# Substitutions at a nanobody's interface with a thioredoxin domain

The target is a thioredoxin domain-containing protein from Acidithiobacillaceae.

Target sequence: MVQKVSELGFWQRMSESRDWVILFFSSAGCASCKHWRRLLSEYERQRSDLVVWEVDAGIDMGLTREFEVYHLPALFLFRDGRYQRPIQVEARLPALDAWLKAREQWPAEELP

Starting nanobody, numbered sequentially along the chain: ELQLVESGGGLVQAGGSLTVSCAASGDISYVRVYGWSRQAPGKERELVAEISIDGYKYYADTVKGRFTISRDNAKNTLYLQMNSLKPEDTAMYYCAAWSFTGNRATSHWGQGTQVTVSG

Predicted starting complex, target first:
Amino acid sequence: MVQKVSELGFWQRMSESRDWVILFFSSAGCASCKHWRRLLSEYERQRSDLVVWEVDAGIDMGLTREFEVYHLPALFLFRDGRYQRPIQVEARLPALDAWLKAREQWPAEELP
Amino acid sequence: ELQLVESGGGLVQAGGSLTVSCAASGDISYVRVYGWSRQAPGKERELVAEISIDGYKYYADTVKGRFTISRDNAKNTLYLQMNSLKPEDTAMYYCAAWSFTGNRATSHWGQGTQVTVSG
Repeated sequence: MVQKVSELGFWQRMSESRDWVILFFSSAGCASCKHWRRLLSEYERQRSDLVVWEVDAGIDMGLTREFEVYHLPALFLFRDGRYQRPIQVEARLPALDAWLKAREQWPAEELP
Repeated sequence: ELQLVESGGGLVQAGGSLTVSCAASGDISYVRVYGWSRQAPGKERELVAEISIDGYKYYADTVKGRFTISRDNAKNTLYLQMNSLKPEDTAMYYCAAWSFTGNRATSHWGQGTQVTVSG
């Protein structure tokens, strides 16, 4: 289940995380975000070591600015509270899974 | 090393006001958010307010309209102004900071200052 997160407590929650986290920025007016939400919900079900956190970019402007989100949807990968990289992949579950598995051992990028 | 030192706690009557302070020193350049949490006896720690380094403020619903977080950048000091205090606000109040170094989010906590609301 994709979990909605807000600005209050985001950094604390991230600092305590031991999971893979997909940080998913969305808005109500984003049609492609609905497709991604369904896809991410299914992926989360397949992986017990991964959770998806959804941020409403129209409400949580501080986080949206922090990650320099200019276009929706925007997706970012974290592991053990450490930012890894933006997720840039086709909105298909096999593509997402292959993309993530290929990069699990890659060094982390600097936060945008 | 980032250090957080709280002060200003004490005993206050219900309906009263109190300001707690937190001095931040050391490696503060990587801090993204400062905050205040509280823990009452037998309860879990509760985040009550945050202020981002850019000045955005966030509050728990239980304190909205009564508490105000602020930061003095020149003094690197965080404040929590607490008005209309209730007995259920009685807790140990902890200053917190979340920094982002090596791309990892890291929490930092002070030792706490006790706020007791009577009546």

All structures and binding changes described here are computed predictions, not laboratory measurements.

## The two sides of CDR3

The first round tries R104E in the nanobody's CDR3. Arg104 hydrogen-bonds to the backbone of target Asp80, lies against target Arg82 and sits near the like charge of target Arg18. Might the R104E variant be expected to bind more poorly?

Yes, poorer binding is expected, and the starting design remains the parent sequence. Glu104 only grazes target Gly81 and Arg82, and binder Trp109 loses touch with target Gln12. A negative charge near arginines apparently cannot make up for the lost contacts.

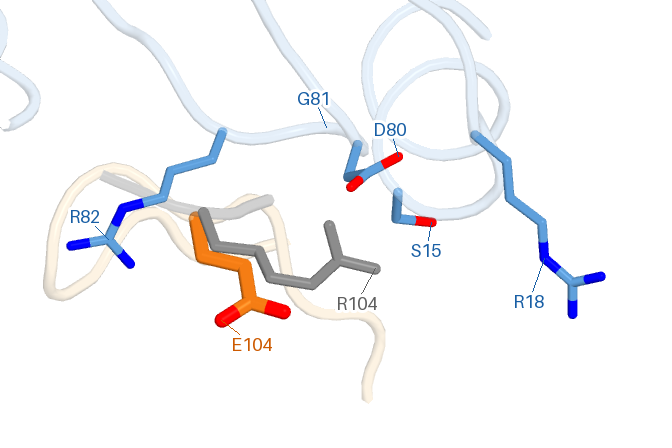
R104E, with the old side chain in gray, the new one in orange, and target residues including Arg18, Asp80 and Arg82 in blue. The close-ups each come from a single predicted structure, whose polar contacts are dashed; the text counts only contacts that most of the models share.

Binder Trp98, also in CDR3, rests against Trp11 and Gln12 on a target helix. Should W98H go forward into affinity maturation?

Yes; it is predicted to boost binding, and it joins the parent sequence. His98 keeps both contacts. Binder Arg32 now reaches target Trp11 and binder Ser107 hydrogen-bonds to target Ser15, although binder Phe100 leaves target Tyr83. The smaller ring may let its neighbors settle closer to the helix.

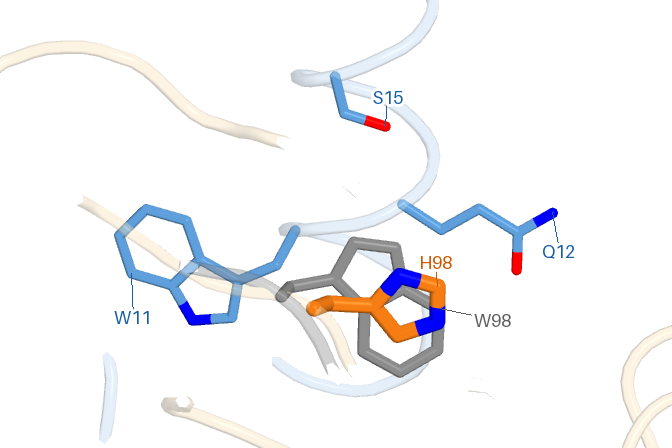
W98H beside target Trp11, Gln12 and Ser15.

## CDR2 and CDR1 near the target's N-terminus

In CDR2, binder Tyr58 lies against target loop residues Glu7 and Leu8 and hydrogen-bonds to Glu7. Does Y58W cost us anything in predicted binding?

Yes, a great deal, so it is set aside. Trp58 retains only the Leu8 contact. The larger indole lacks tyrosine's hydroxyl and may fit awkwardly against this loop.

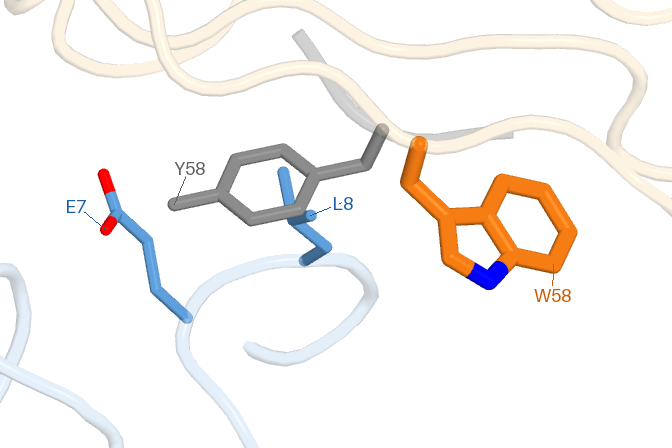
Y58W beside target Glu7 and Leu8.

Y58N puts a small polar residue in place of the same tyrosine that spans target Glu7 and Leu8. Would we expect this variant to bind more poorly?

Yes, weaker binding is predicted, and Tyr58 stays. Asn58 touches Leu8 but not Glu7, and a salt bridge between binder Asp54 and target Arg65 disappears. Asparagine can form hydrogen bonds, but it is probably too short to stand in for tyrosine here.

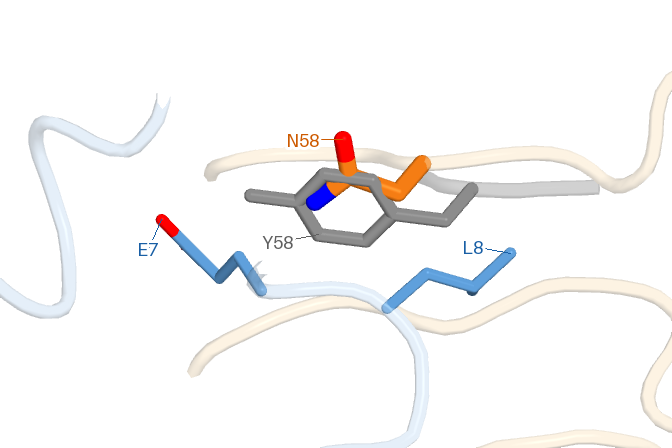
Y58N with target Glu7 and Leu8.

Binder Val33, in CDR1, sits against target Trp11. Should V33A be carried forward?

It is optional; predicted binding seems unaffected, and the parent sequence keeps valine. Ala33 scarcely reaches Trp11, which suggests that this particular contact contributes little.

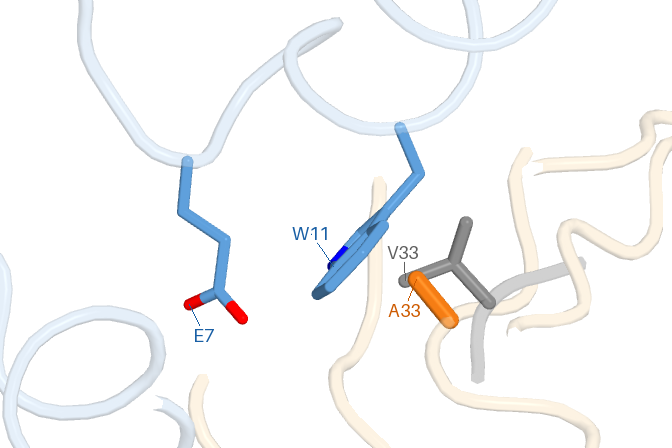
V33A near target Glu7 and Trp11.

## The tip of CDR3

Binder Phe100 nestles among the target's hydrophobic Trp11, Phe78 and Leu111. Does F100L cost us any binding?

Yes, binding is lost in the prediction, and phenylalanine stays. Leu100 reaches Trp11 and Leu111 but misses Phe78. Meanwhile, target Arg65 trades its salt bridge with binder Asp54 for a hydrogen bond with binder Tyr56. Leucine is suitably nonpolar but seems too short to fill the site.

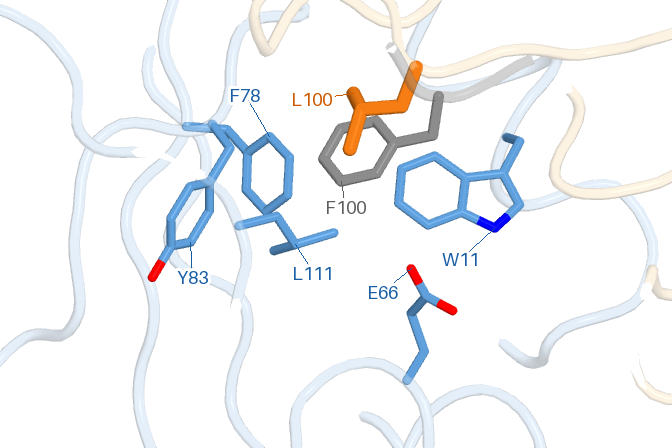
F100L among target Trp11, Phe78 and Leu111.

In the current parent sequence, Arg104 hydrogen-bonds to the backbone of target Asp80, close to the positive charge of target Arg82. Might R104S be expected to weaken binding?

Yes, poorer binding is expected, so it is not kept. Ser104 makes only glancing contact with target Gly81 and Arg82. Binder Tyr56 gains a contact with target Gly62, and binder Asn103 a hydrogen bond to the backbone of target Tyr83. Serine removes the charge repulsion but probably offers too little surface in return.

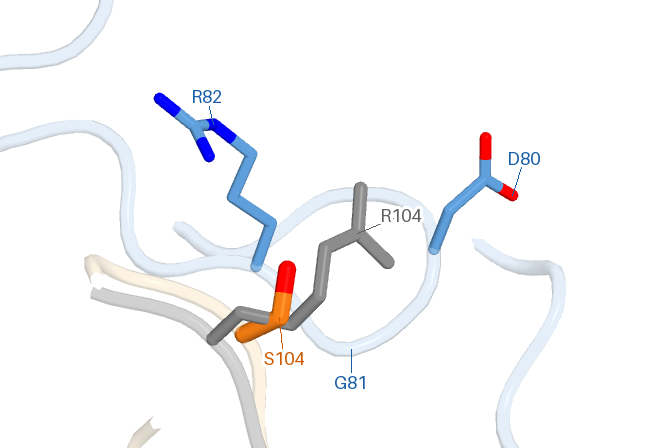
R104S near target Asp80, Gly81 and Arg82.

R104Y places an aromatic ring where that arginine meets the backbone of target Asp80. Should it go into the next round?

No; it is predicted to undermine binding severely. Tyr104 lies against target Arg82, but the Asp80 hydrogen bond is gone. The contacts alone do not explain so large a loss.

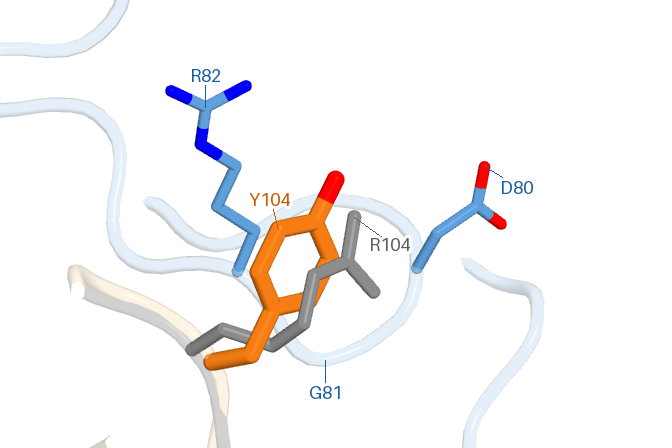
R104Y with target Asp80, Gly81 and Arg82.

F100M swaps the binder ring between target Trp11, Phe78 and Leu111 for a flexible, nonpolar chain. Is there a cost in binding?

Yes, the computed loss is large, and Phe100 remains. Like leucine, Met100 keeps Trp11 and Leu111 but loses Phe78. The site appears to prefer a broad, rigid ring, and a flexible chain may also cost more to hold in place.

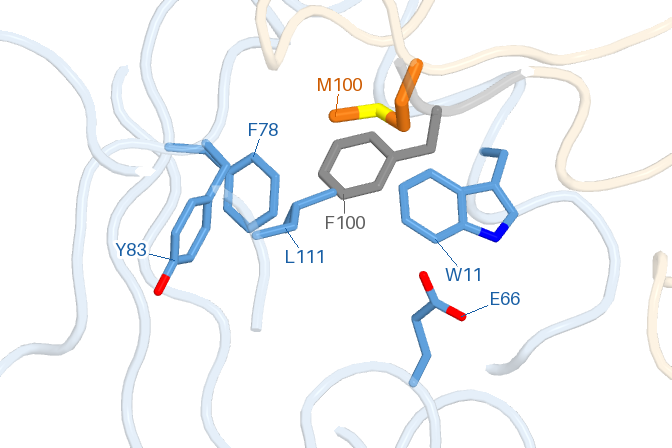
F100M among target Trp11, Phe78 and Leu111.

Binder Asn103 touches Arg82 and Tyr83 on a target strand, pairs backbone to backbone with Tyr83, and hydrogen-bonds to the backbone of target Glu109. Might the N103G variant be expected to bind more poorly?

No; it is predicted to bind better, and N103G joins W98H in the parent sequence. Gly103 keeps only the backbone bond to Tyr83, but binder Phe100 now also reaches target Glu66 and Phe67. Glycine's flexibility may let the loop seat that ring more fully, outweighing the contacts given up.

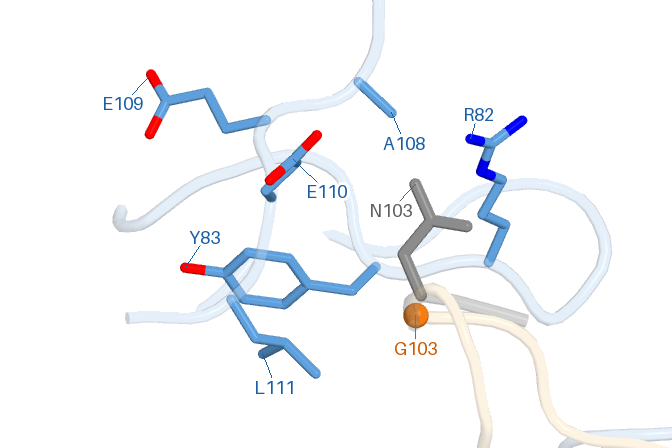
N103G beside target Arg82, Tyr83 and Glu109.

With glycine in the loop, binder Phe100 contacts target Trp11, Glu66, Phe67, Phe78 and Leu111. Should F100L go forward in this setting?

No; modelled binding falls sharply. Leu100 holds only Trp11 and Leu111, and binder Arg32 loses its packing against target Glu66. A new salt bridge from binder Arg104 to target Asp80 does not appear to compensate. With the ring better seated, there is probably more to lose.

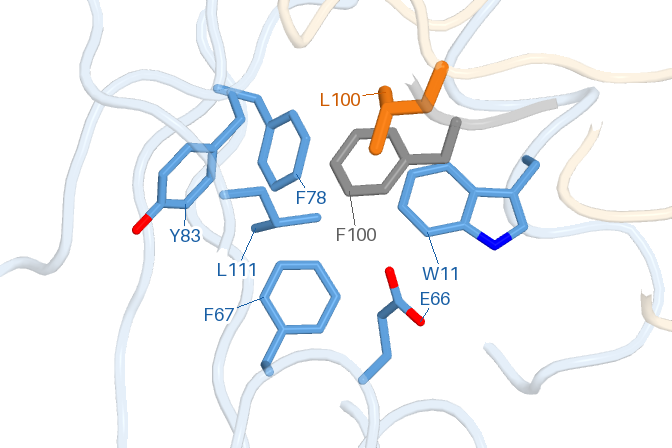
F100L with target Trp11, Glu66, Phe67, Phe78 and Leu111.

## Charged residues in CDR1 and CDR2

Binder Arg32, in CDR1, lies along target Trp11 and Glu66 and forms a salt bridge with the latter. Does R32V cost us anything?

Yes, predicted binding drops, so arginine stays. Val32 still touches Trp11, but it has neither the length nor the charge to engage Glu66, which likely accounts for the loss.

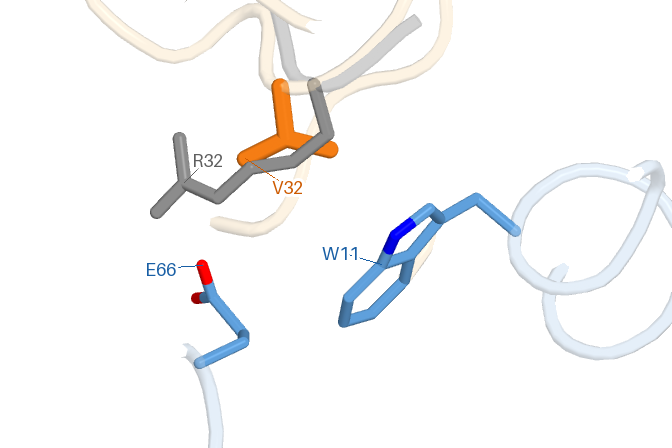
R32V beside target Trp11 and Glu66.

In CDR2, binder Glu50 touches target Leu8 and accepts a hydrogen bond from the backbone of target Gly9. Would we expect E50W to bind more poorly?

Yes, far poorer binding is expected, and Glu50 is retained. Trp50 meets target Glu7 and Gly62 instead, and the nanobody shifts. New contacts form, including binder Phe100 with target Phe10, but binder Arg32 leaves target Trp11, binder His98 leaves target Gln12, and binder Tyr58 loses its hydrogen bond to Glu7. The bulky ring seems both to remove a polar anchor and to displace the surrounding interface.

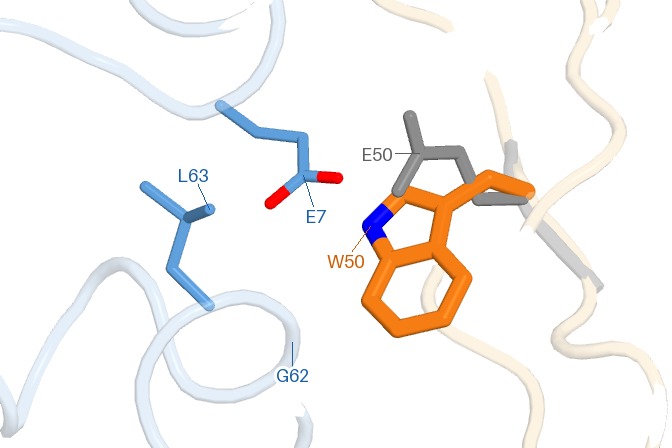
E50W near target Glu7, Gly62 and Leu63, with the old binder laid onto the new pose.

## CDR3 along the target's strands

Binder Arg104 still hydrogen-bonds to the backbone of target Asp80 while pressing against the like-charged target Arg82. Should R104L go forward into affinity maturation?

Yes; it seems to boost predicted binding, and it joins W98H/N103G in the parent sequence. Leu104 gives up the hydrogen bond but stays against Arg82, plausibly preserving the packing without the repulsion. Glutamate and serine hardly reached that residue, while tyrosine reached it but may have had an unsuitable shape. Those three were tried before N103G, however, so the loop's context could also matter.

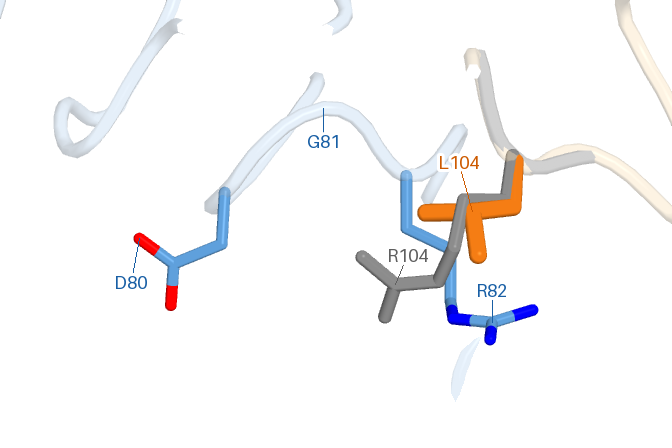
R104L beside target Asp80, Gly81 and Arg82.

Next door, binder Gly103 makes only its backbone hydrogen bond with target Tyr83. Does G103Y cost us any binding?

Yes, a large loss is predicted, and glycine stays. Tyr103 keeps the bond and adds contacts with target Tyr83, Glu110 and Leu111, while binder Leu104 gains target Gly81. Binder Phe100, however, loses Leu111. The new ring may compete with Phe100, so that a larger contact surface gives a poorer fit.

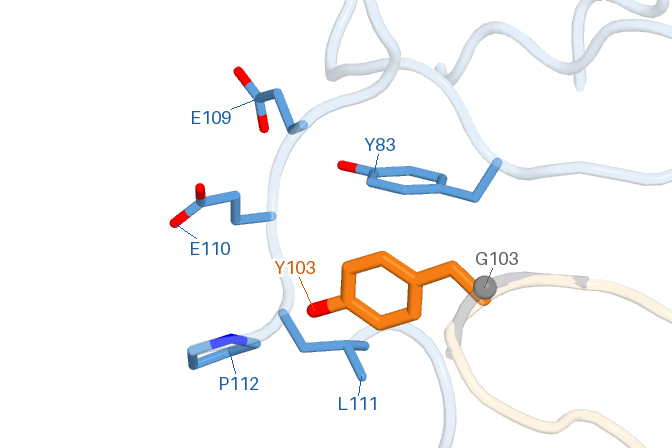
G103Y with target Tyr83, Glu110 and Leu111.

In the W98H/N103G/R104L parent sequence, Phe100 still spans target Trp11, Glu66, Phe67, Phe78 and Leu111. Might F100L be expected to weaken binding here?

Yes, poorer binding is expected, and the ring is kept. Leu100 again touches only Trp11 and Leu111. The same preference in three different parent sequences suggests that it belongs to the site itself.

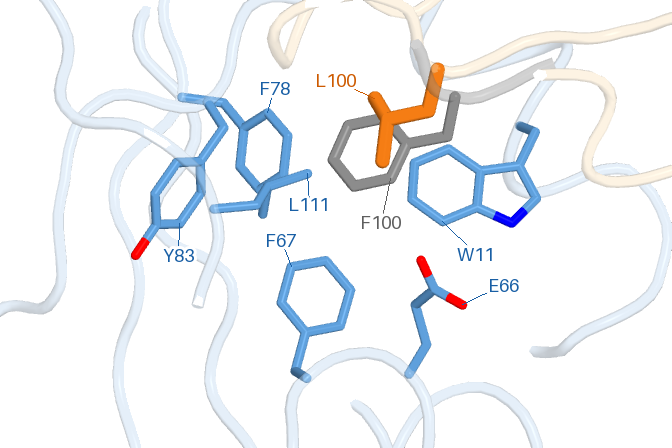
F100L among target Trp11, Glu66, Phe67, Phe78 and Leu111.

## The CDR2 and CDR1 flank

Binder Ser52, in CDR2, only brushes target Glu7. Should S52F be carried forward?

No; it is predicted to undermine binding badly. Phe52 makes fuller contact with Glu7, so the contacts offer no clear explanation. One possibility is that the nonpolar ring shields the carboxylate from water without giving it a polar partner.

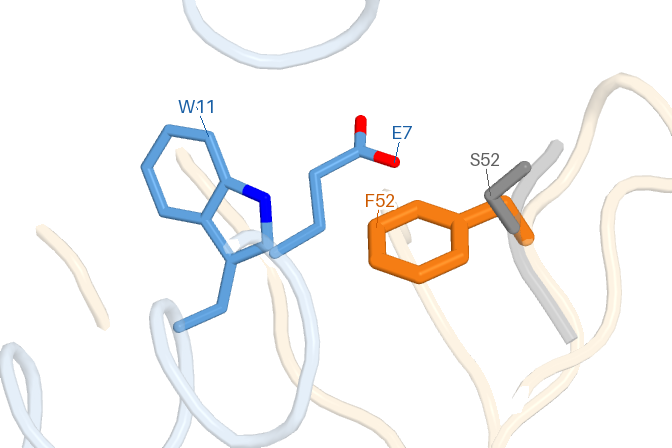
S52F near target Glu7 and Trp11.

By this round, binder Tyr58 rests on target Leu8 alone, with no hydrogen bond to target Glu7. Does Y58K cost us anything?

There is no evident cost; predicted binding holds, though the parent sequence keeps tyrosine. Lys58 also lies against Leu8, probably through its long hydrocarbon stem. Tryptophan and asparagine kept that contact too, but they replaced a tyrosine that was still bonded to Glu7, which may explain their poorer showing.

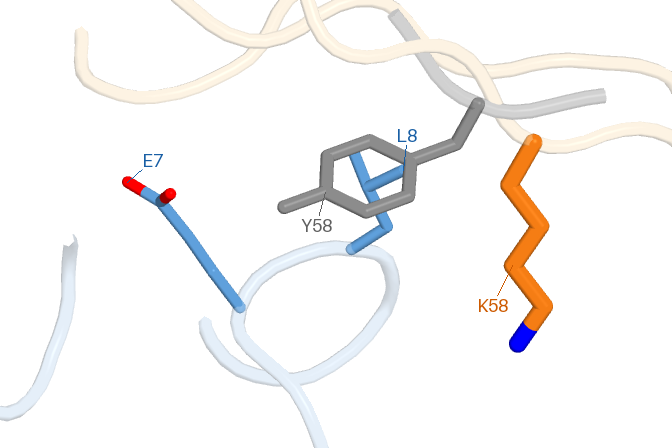
Y58K beside target Glu7 and Leu8.

Binder Arg32 continues to lie against target Trp11 and Glu66, with its salt bridge to Glu66 intact. Might the R32Y variant be expected to bind more poorly?

Yes, much poorer binding is expected, and arginine remains. Tyr32 touches both residues but cannot form the salt bridge, and binder Phe100 loses target Glu66 and Phe67. Together with R32V, this suggests that the charge pair matters beyond simple packing.

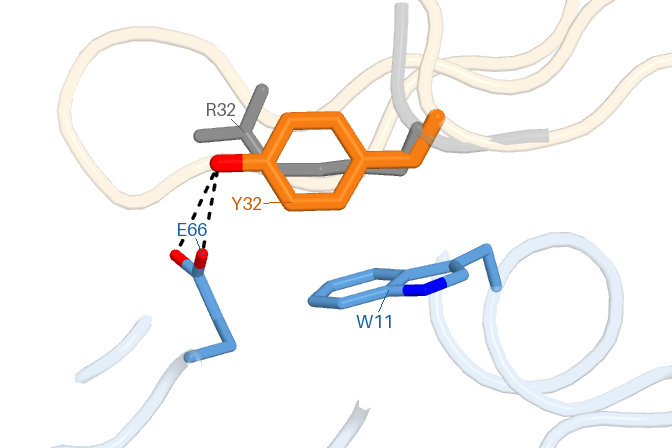
R32Y with target Trp11 and Glu66.

## The interface as a whole

The best variant in the series is W98H/N103G/R104L, which has a confidently modelled interface and is predicted to bind far better than the starting nanobody.

Its sequence: ELQLVESGGGLVQAGGSLTVSCAASGDISYVRVYGWSRQAPGKERELVAEISIDGYKYYADTVKGRFTISRDNAKNTLYLQMNSLKPEDTAMYYCAAHSFTGGLATSHWGQGTQVTVSG

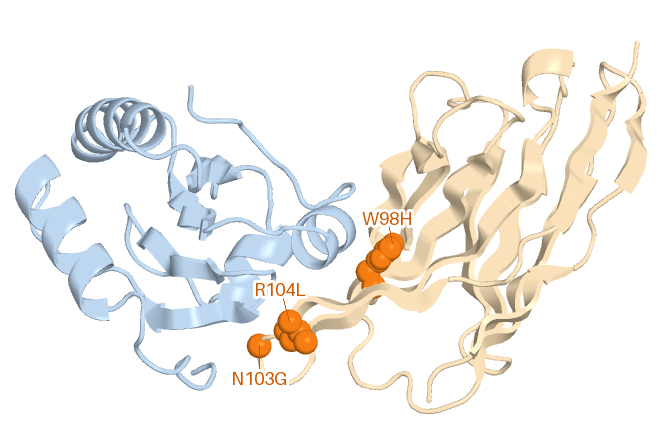
The whole W98H/N103G/R104L complex, with the target in pale blue, the binder in pale orange and the substituted side chains as orange spheres.

The predictions favor a binder whose CDR3 seats Phe100 among target Trp11, Glu66, Phe67, Phe78 and Leu111, where leucine and methionine fall short. Around that ring, they favor a compact histidine at 98 against the target helix, glycine at 103 for backbone pairing with target Tyr83, and a medium-sized nonpolar leucine at 104 against target Arg82.

Outside CDR3, they favor keeping two polar anchors: the binder's positive Arg32 for target Glu66, and its Glu50 for the backbone of target Gly9. Binder position 33 tolerates alanine, and position 58 accepts tyrosine or, in the best variant, lysine against target Leu8.

Above all, the predictions discourage adding aromatic bulk. Tryptophan at binder position 50 or 58, phenylalanine at 52, and tyrosine at 32, 103 or 104 each bring a large computed loss, even where they create new contacts.